# Nanobody substitutions against a bacterial endonuclease

The target is a bacterial endonuclease.

Target sequence: MWFCYIVKCSDSSYYVGITKDLESRVSEHNAGYGSAYTAARRPVRLLWYEEHETRSSATKREGQIKRWRRAQKETLIAERSHSPV

Starting nanobody sequence: QVQLVESGGGVVQPGRSLRLSCAASGSYVHILTIGWYRQAPGKQRELVASIRISISKTNYADSVKGRFTISRDNSKNTMYLQMNSLKPEDTAVYYCYARVLVLNPDLEYEFENYWGQGTQVTVSS

Folding the sequences together gives this model.
């Protein structure tokens, strides 16, 4: 199982990535070794994620979302599919 | 927003068995890890058993391997610790633990830890 995800950085910018483990990856970002971008903009907060069966599918989705303008990312986040039960 | 309630503790003789239960309730997106910790008088709290749910990976303290079994029911809101061949050194307060994904009021996901109040297990003759 792969995830495509969006985090909100401390400057309110968005970072899009993929991972096999959301918790570990968010922890890496907040520890300063997730990426140079997020290390300079800690803390990060998880806003959205999506399940993908393959890395290829997650990577394709990541590339698509990265190209979006902020308003498009915000629309996706607002439609989030994972809410409390 | 999540509550964990333990039950099943008590006083038993060495060599006997107990089954602890933990019920989760409240508001959460999903549970990531569930487990049991214990704390004997004068000692630090230690991991006994855990399940990382997404990969169905269990972990046990060396001192309980082969004697204790962690499990959860099909409803996934209750977990168990089956404790067989109990020894005096298993005497402790046992705490239910969960790490969960929650959605906060600002609509951000958070990874949070929750603990039960504890249930006493005493193994003595």
């Amino acid at each position: 199982m792969w995830f495509c995800y969006i985090v909100k950085c401390s400057d309110s910018s968005y970072y899009v990535g993929i991972t096999k483990d959301l918790e570990s990856r968010v922890s890496e970002h907040n520890a300063g070794y997730g990426s140079a971008y997020t290390a300079a903009r800690r803390p990060v907060r998880l806003l959205w994620y999506e399940e993908h069966e393959t890395r290829s599918s997650a990577t394709k989705r990541e590339g698509q979302i990265k190209r979006w303008r902020r308003a498009q990312k915000e629309t996706l986040i607002a439609e989030r599919s994972h809410s409390p039960v | 927003q999540v509550q964990l309630v333990e039950s099943g503790g008590g006083v038993v003789q060495p060599g006997r068995s107990l089954r602890l239960s933990c019920a989760a309730s409240g508001s959460y997106v999903h549970i990531l890890t569930i487990g049991w910790y214990r704390q004997a008088p004068g000692k630090q709290r230690e991991l006994v058993a855990s399940i990382r749910i997404s990969i169905s990976k269990t972990n046990y303290a060396d001192s309980v391997k082969g004697r204790f079994t962690i499990s959860r029911d099909n409803s996934k809101n209750t977990m168990y610790l089956q404790m067989n061949s109990l020894k005096p050194e298993d005497t402790a307060v046992y705490y239910c633990y969960a790490r969960v994904l929650v959605l906060n009021p600002d609509l951000e996901y958070e990874f949070e830890n929750y603990w039960g109040q504890g249930t006493q297990v005493t193994v003595s003759s």

All structures and binding effects described here come from computation, not measurement.

## Step 1

Judged against the starting nanobody, the variant with p.Ser27Lys, p.Leu32Tyr and p.Leu107Phe has a looser predicted hold on the target.

Binder Ser27 and Leu32 only graze the target, whereas Lys27 rests against target Pro84 and Tyr32 against target Leu22. Binder Phe107 keeps the backbone hydrogen bond to target Arg80 and adds packing there. These added contacts do not explain the decline. The starting nanobody remains the working design, the one from which the next variant is made.

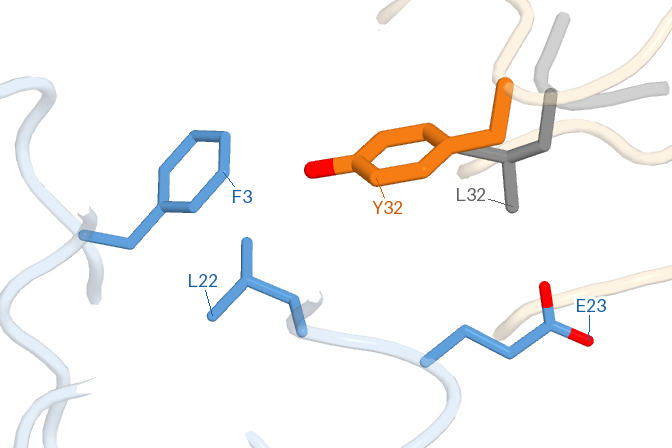
Binder p.Leu32Tyr is shown with the old side chain gray, the new one orange, and target Phe3, Leu22 and Glu23 blue. The close-ups each come from a single predicted structure, whose polar contacts are dashed; the text counts only contacts that most of the models share.

## Step 2

For p.Leu32Met, p.Arg52Gly, p.Leu107Ile and p.Glu108Arg, the predicted consequence is that binding worsens sharply.

No reliable placement on the target emerges. In the working design, binder Arg52 forms a salt bridge with target Asp21, and binder Glu108 with target Arg45. Removing one charge and reversing the other plausibly costs both pairings. The variant is dropped.

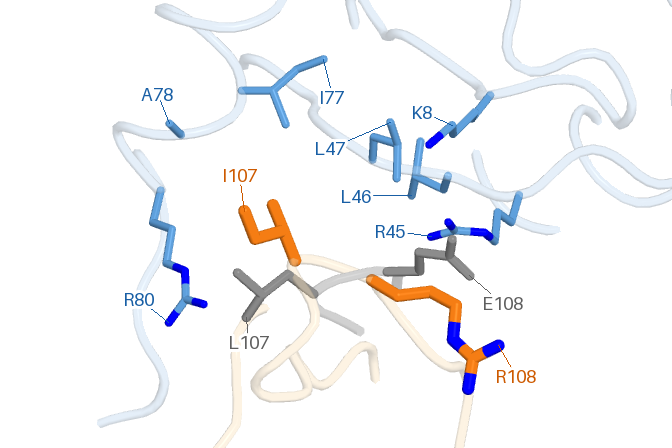
Binder p.Glu108Arg and p.Leu107Ile appear with target Arg45, Leu47 and Arg80.

## Step 3

With p.Ser27Gly, p.Glu108Asp and p.Tyr109Phe in place, predicted binding is far weaker than for the working design, which stays.

The bound arrangement is uncertain. Aspartate keeps the charge of binder Glu108 but is shorter, so it may reach target Arg45 poorly. With three simultaneous substitutions, however, none can be blamed individually.

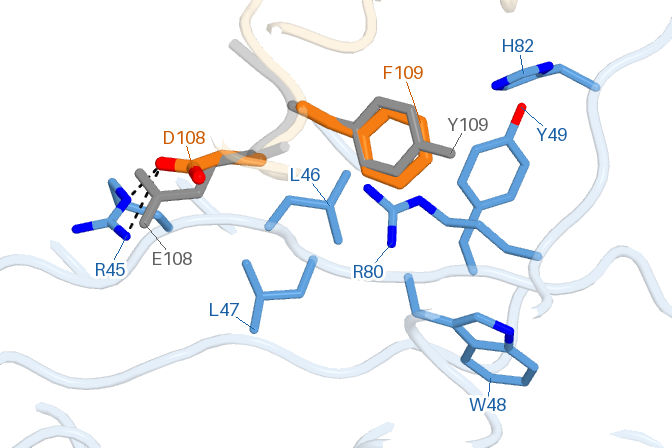
Binder p.Tyr109Phe and p.Glu108Asp appear with target Arg45, Tyr49 and His82.

## Step 4

Against the working design, the variant with p.Ser27Tyr, p.Val29Leu and p.Glu108Pro has a looser modelled hold.

Its contacts cannot be assigned reliably. Proline cannot form the salt bridge to target Arg45 and restricts the backbone, while binder Leu29 may alter the packing of Val29 against target His82 and Pro84. Nothing is kept.

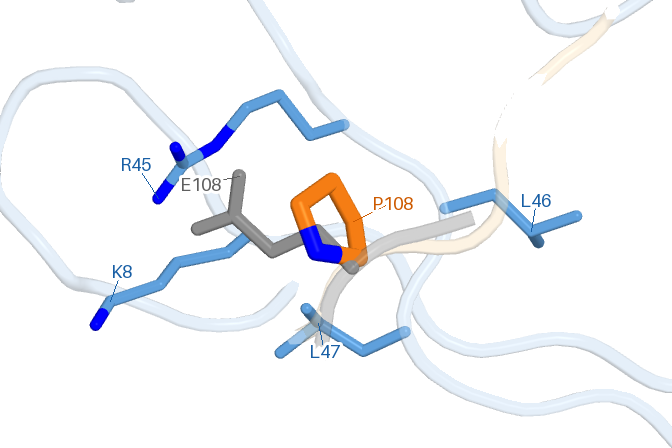
Binder p.Glu108Pro appears with target Lys8, Arg45 and Leu47.

## Step 5

Next come p.Leu101Met, p.Leu107Glu, p.Tyr109Leu and p.Phe111Tyr: predicted binding worsens greatly.

The variant finds no dependable position and is discarded. In the working design, binder Tyr109 lies against target Leu46, Leu47, Tyr49, Arg80 and His82, a surface that leucine may cover poorly. Binder Tyr111 also brings a hydroxyl to a largely hydrophobic patch.

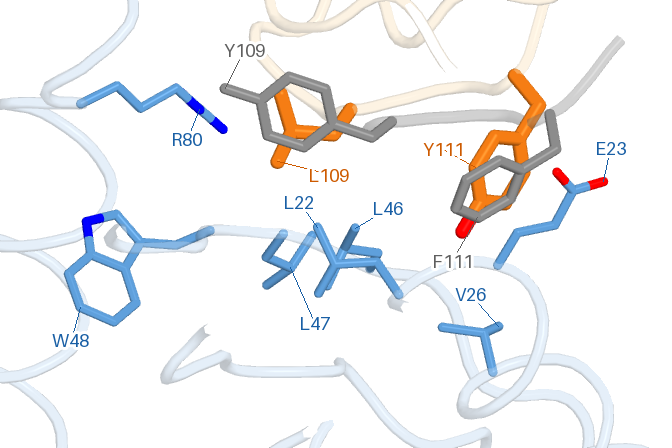
Binder p.Tyr109Leu and p.Phe111Tyr appear with target Leu22, Val26 and Leu46.

## Step 6

With p.Leu101Phe, p.Tyr109Asn and p.Phe111Val in place, binding is expected to be much weaker than for the working design.

The complex is too uncertain to inspect. Binder positions 109 and 111 both lose rings that touched target Leu46, and a new ring at binder position 101 apparently does not compensate. The working design stands.

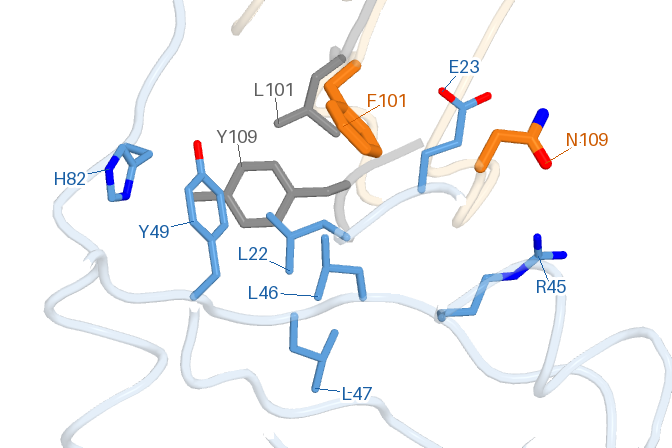
Binder p.Tyr109Asn and p.Leu101Phe, overlaid on the working design's pose, appear with target Leu46, Leu47 and Tyr49.

## Step 7

Compared with the working design, the variant with p.Leu101Ile, p.Leu103Phe, p.Glu108Asp and p.Tyr109Leu has a far looser computed hold.

Again there is no trustworthy placement, and nothing carries forward. Every variant lacking a ring at binder position 109 has fared much worse, which suggests that the ring matters, although other substitutions always accompany its loss.

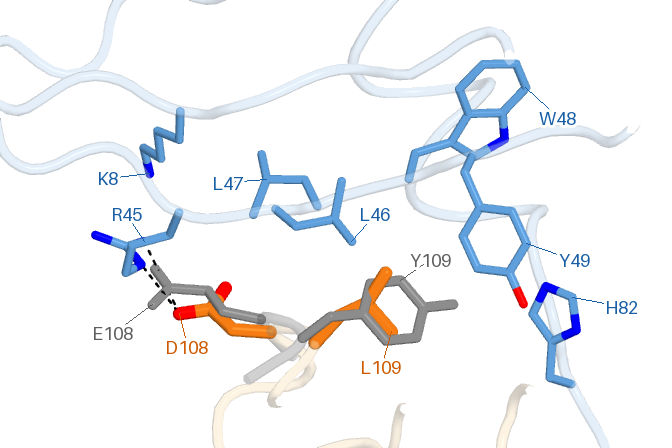
Binder p.Tyr109Leu and p.Glu108Asp appear with target Arg45, Leu46 and Tyr49.

## Step 8

For p.Tyr28Asn, p.Leu32Ser and p.Tyr109Phe, the predicted consequence is that binding improves.

Binder Ser32 hydrogen-bonds to target Glu23, which leucine only brushed. Binder Phe109 gives up target His82 but retains its other packing and the backbone hydrogen bond with target Leu46. Meanwhile, binder His30 settles against target Phe3 and Leu22, and binder Ser54 hydrogen-bonds to target Asp21.

Binder positions 28, 29 and 103 lose contacts with target Val85, His82 and Pro84, respectively. Engaging the region around target Glu23 may therefore be worth more than holding the target's tail. This variant becomes the working design.

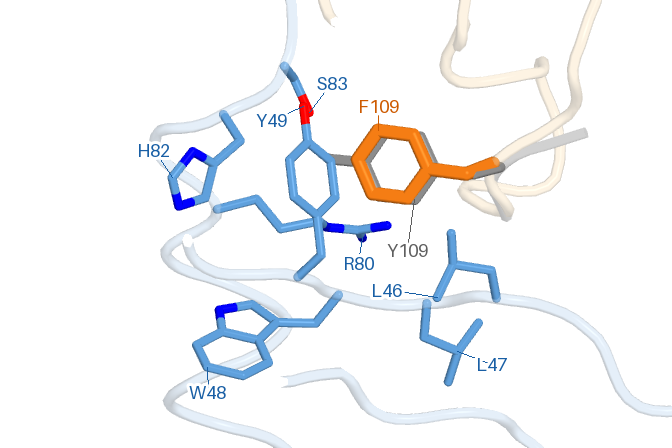
Binder p.Tyr109Phe appears with target Leu46, Tyr49, Arg80 and His82.

## Step 9

With p.His30Tyr, p.Arg99Tyr and p.Leu107Gly in place, predicted binding is stronger than for the working design.

Binder Tyr30 keeps histidine's packing and also reaches target Tyr49. Its side chain hydrogen-bonds to the backbone of target Leu22, and its backbone to target Tyr49. These gains may outweigh the salt bridge lost at binder position 99, where tyrosine still lies against target Glu23. Binder Gly107 preserves the backbone bond to target Arg80, which requires no side chain. All three carry forward.

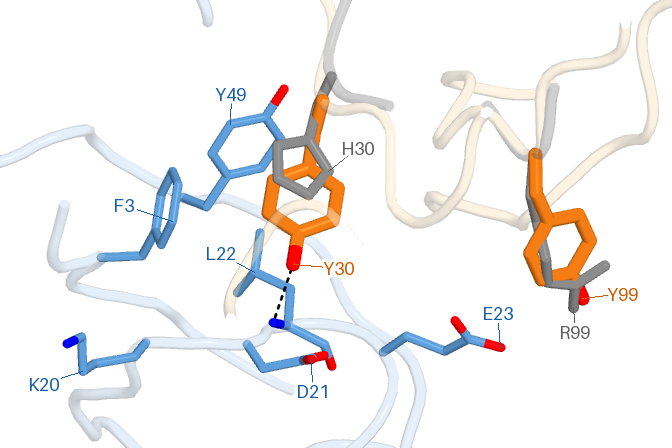
Binder p.His30Tyr and p.Arg99Tyr appear with target Phe3, Leu22, Glu23 and Tyr49.

## Step 10

Judged against the working design, the variant with p.Ser32Gly, p.Tyr99Ile and p.Glu108Tyr has a looser predicted hold.

Binder Gly32 loses the hydrogen bond and packing with target Glu23, which binder Ile99 scarcely reaches. Binder Tyr108 trades its salt bridge for broader packing, while binder Asp106 and Glu110 pair with target Arg45 instead. The replacements seem insufficient, and none is kept.

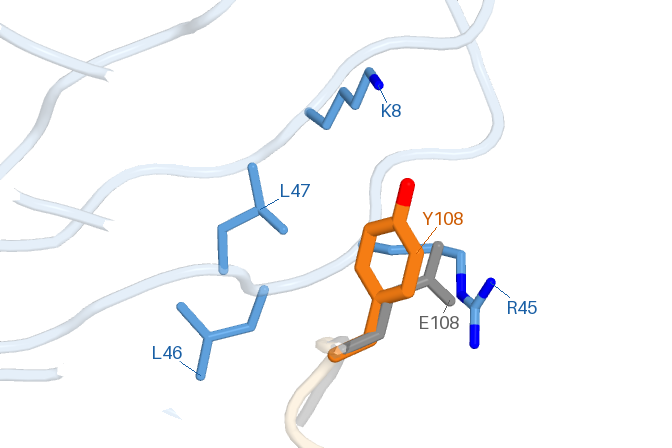
Binder p.Glu108Tyr appears with target Lys8, Arg45 and Leu47.

## Step 11

Next come p.Thr33Arg, p.Val100Ala, p.Pro105Ser and p.Asn113Asp: modelled binding improves.

Binder Thr33 had no lasting contact, but Arg33 forms a salt bridge with target Glu23. The other three positions stay out of steady contact, and binder Leu103 loses its packing with target Pro84, regained in step 9. The new charge pair is the likeliest explanation, though it is not tested alone. All four join the working design.

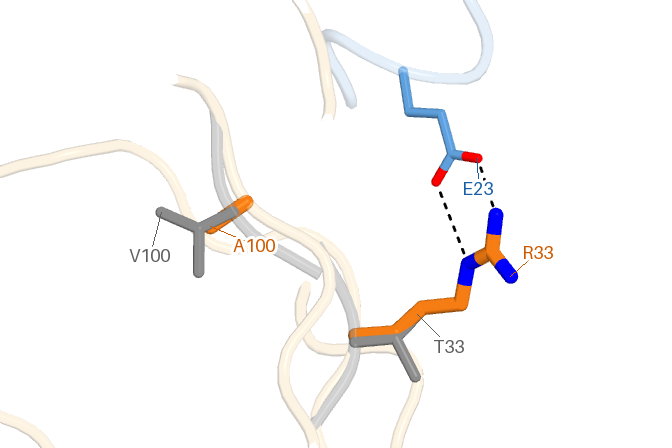
Binder p.Thr33Arg and p.Val100Ala appear with target Glu23.

## Step 12

With p.Arg33Ser, p.Leu103Pro and p.Gly107Arg in place, computed binding is far weaker than for the working design.

Binder Ser33 cannot keep the salt bridge to target Glu23. Target Arg80 loses both the packing of binder Leu103 and the backbone bond from binder position 107, where arginine now touches target Ser81. Losses in two separate regions probably add up, and the variant is dropped.

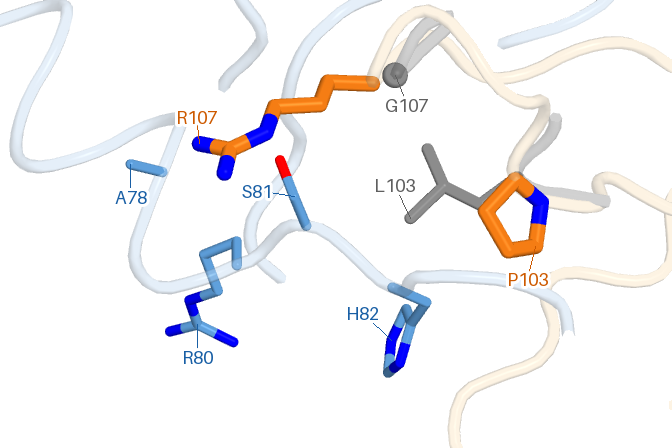
Binder p.Gly107Arg and p.Leu103Pro appear with target Arg80 and Ser81.

## Step 13

Against the working design, the variant with p.Ile34Met, p.Ile55Asp and p.Tyr99Arg has a looser expected hold.

Binder Arg99 regains its salt bridge to target Glu23, but binder Arg52 loses its bridges to target Asp21 and Glu23, and binder Tyr30 its backbone bond to target Tyr49. The arginines may compete for one acidic patch. Neither binder Met34 nor Asp55 makes steady contact, though indirect effects are possible. The working design stays.

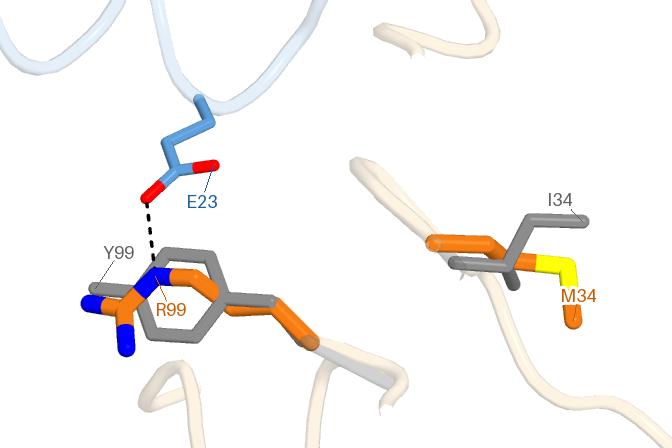
Binder p.Tyr99Arg and p.Ile34Met appear with target Glu23.

## Step 14

For p.Tyr30Arg, p.Arg33Val and p.Glu108Asp, the predicted consequence is that binding worsens severely.

No credible bound structure results. The binder loses the ring facing target Phe3 and a charge facing target Glu23, and its acid facing target Arg45 is shortened. Any of these could contribute, and none is retained.

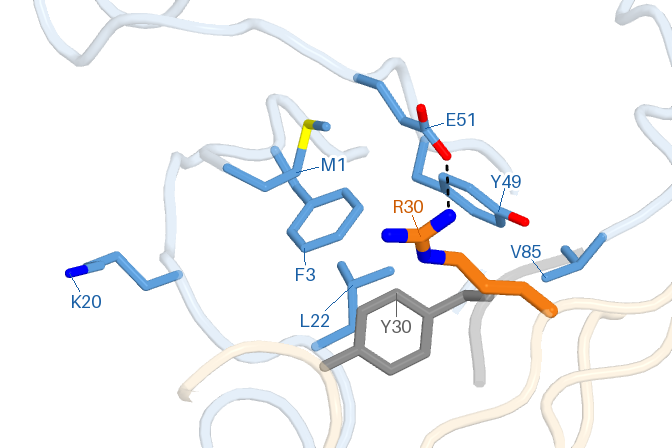
Binder p.Tyr30Arg appears with target Phe3, Leu22, Tyr49 and Glu51.

## Step 15

With p.Ile34Met, p.Ile55Asn and p.Val102Lys in place, predicted binding is stronger than for the working design.

None of these positions touches the target steadily before or after, so their own contacts offer no explanation. Elsewhere, binder Arg52 gains a hydrogen bond to target Ser24, and binder Glu108 again meets target Leu47, perhaps through small loop shifts. All three carry forward.

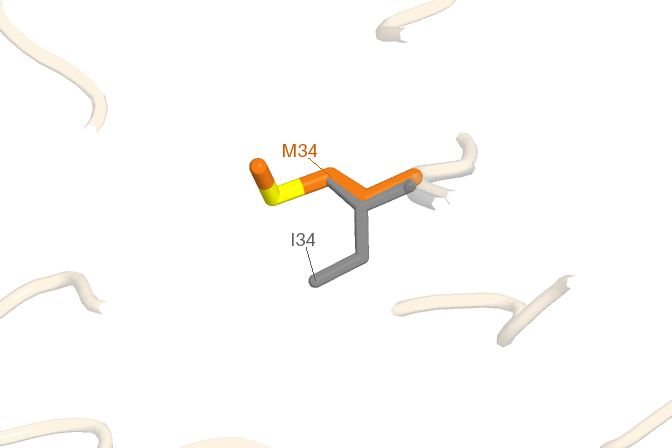
Binder p.Ile34Met is shown, with no target residue near enough to draw.

## Step 16

Compared with the working design, the variant with p.Ser27Asn, p.Tyr30Lys and p.Phe109Tyr has a much looser modelled hold.

Binder Lys30 still touches target Phe3 and gains a salt bridge to target Glu51, but abandons target Leu22 and Tyr49. Binder Tyr109 hydrogen-bonds to target His82, while binder Gly26, Val29 and Ile31 engage target Val85. Binder position 27 remains marginal. Extra tail contacts apparently cannot replace those of Tyr30. The variant is discarded.

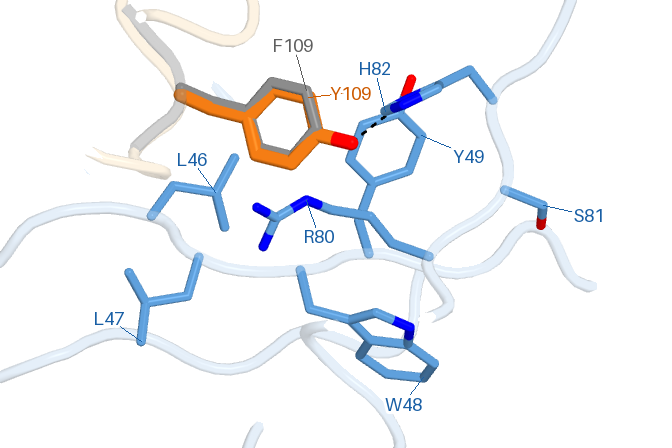
Binder p.Phe109Tyr appears with target Leu46, Tyr49 and His82.

## Step 17

Next come p.Ser32Glu, p.Gly107Arg and p.Phe109Tyr: predicted binding worsens greatly.

Binder Glu32 replaces a hydrogen bond with negative charge near target Asp21 and Glu23, and binder Arg107 puts positive charge beside target Arg80. Binder Arg33 and Tyr99 lose their contacts with target Glu23, and binder Tyr30 its hydrogen bond to target Leu22. Since binder Tyr109 keeps phenylalanine's contacts, repulsion is the likelier cause. Nothing is kept.

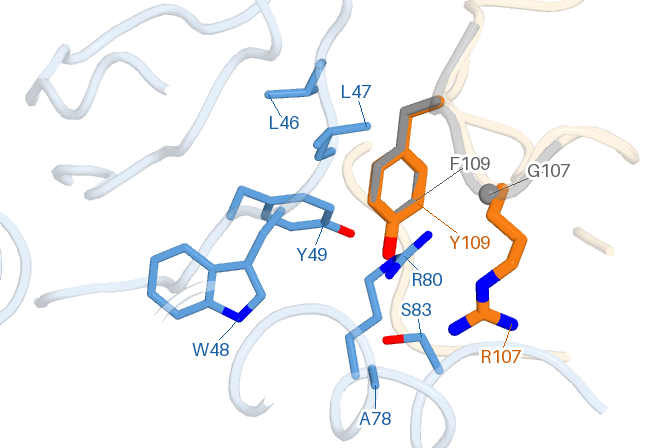
Binder p.Phe109Tyr and p.Gly107Arg appear with target Leu46, Tyr49 and Arg80.

## What the target wants from a binder

The best design is that of step 15, which also carries the substitutions of steps 8, 9 and 11. It is predicted to bind far better than the starting nanobody, through a confidently modelled interface.

Final sequence: QVQLVESGGGVVQPGRSLRLSCAASGSNVYISRMGWYRQAPGKQRELVASIRISNSKTNYADSVKGRFTISRDNSKNTMYLQMNSLKPEDTAVYYCYAYALKLNSDGEFEFEDYWGQGTQVTVSS

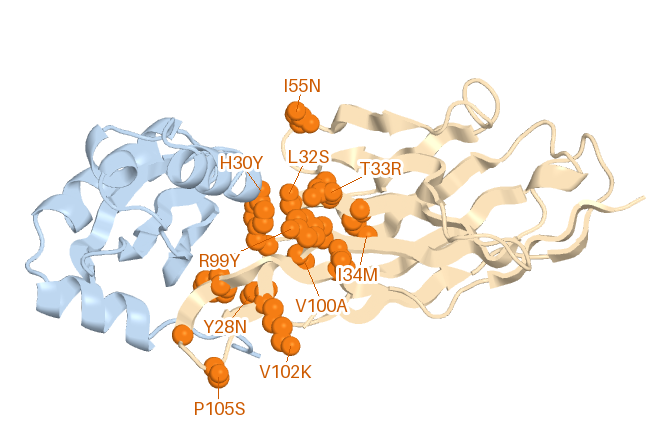
The whole final complex shows the target in pale blue and the binder in pale orange, with side chains that differ from the start as orange spheres.

The predictions favor aromatic rings on the target's hydrophobic surface: binder Tyr30 against target Phe3, Leu22 and Tyr49, and binder Phe109 against target Leu46, Leu47 and Tyr49, with a backbone bond to Leu46. Binder Leu101 and Phe111 extend this packing.

Around target Asp21 and Glu23, they favor hydrogen-bond donors and positive charge, supplied by binder Ser32, Ser54, Arg33 and Arg52, with Tyr99 packing alongside. They also favor binder Glu108 opposite target Arg45, and binder Leu103 and a small Gly107 beside target Arg80.

The predictions disfavor variants that lose the ring at binder position 30 or 109, shorten or remove the acid at 108, or bring like charges together at 32 or 107. Extra contact with the target's tail does not appear to repay such losses. Because substitutions always come in groups, each preference remains an inference.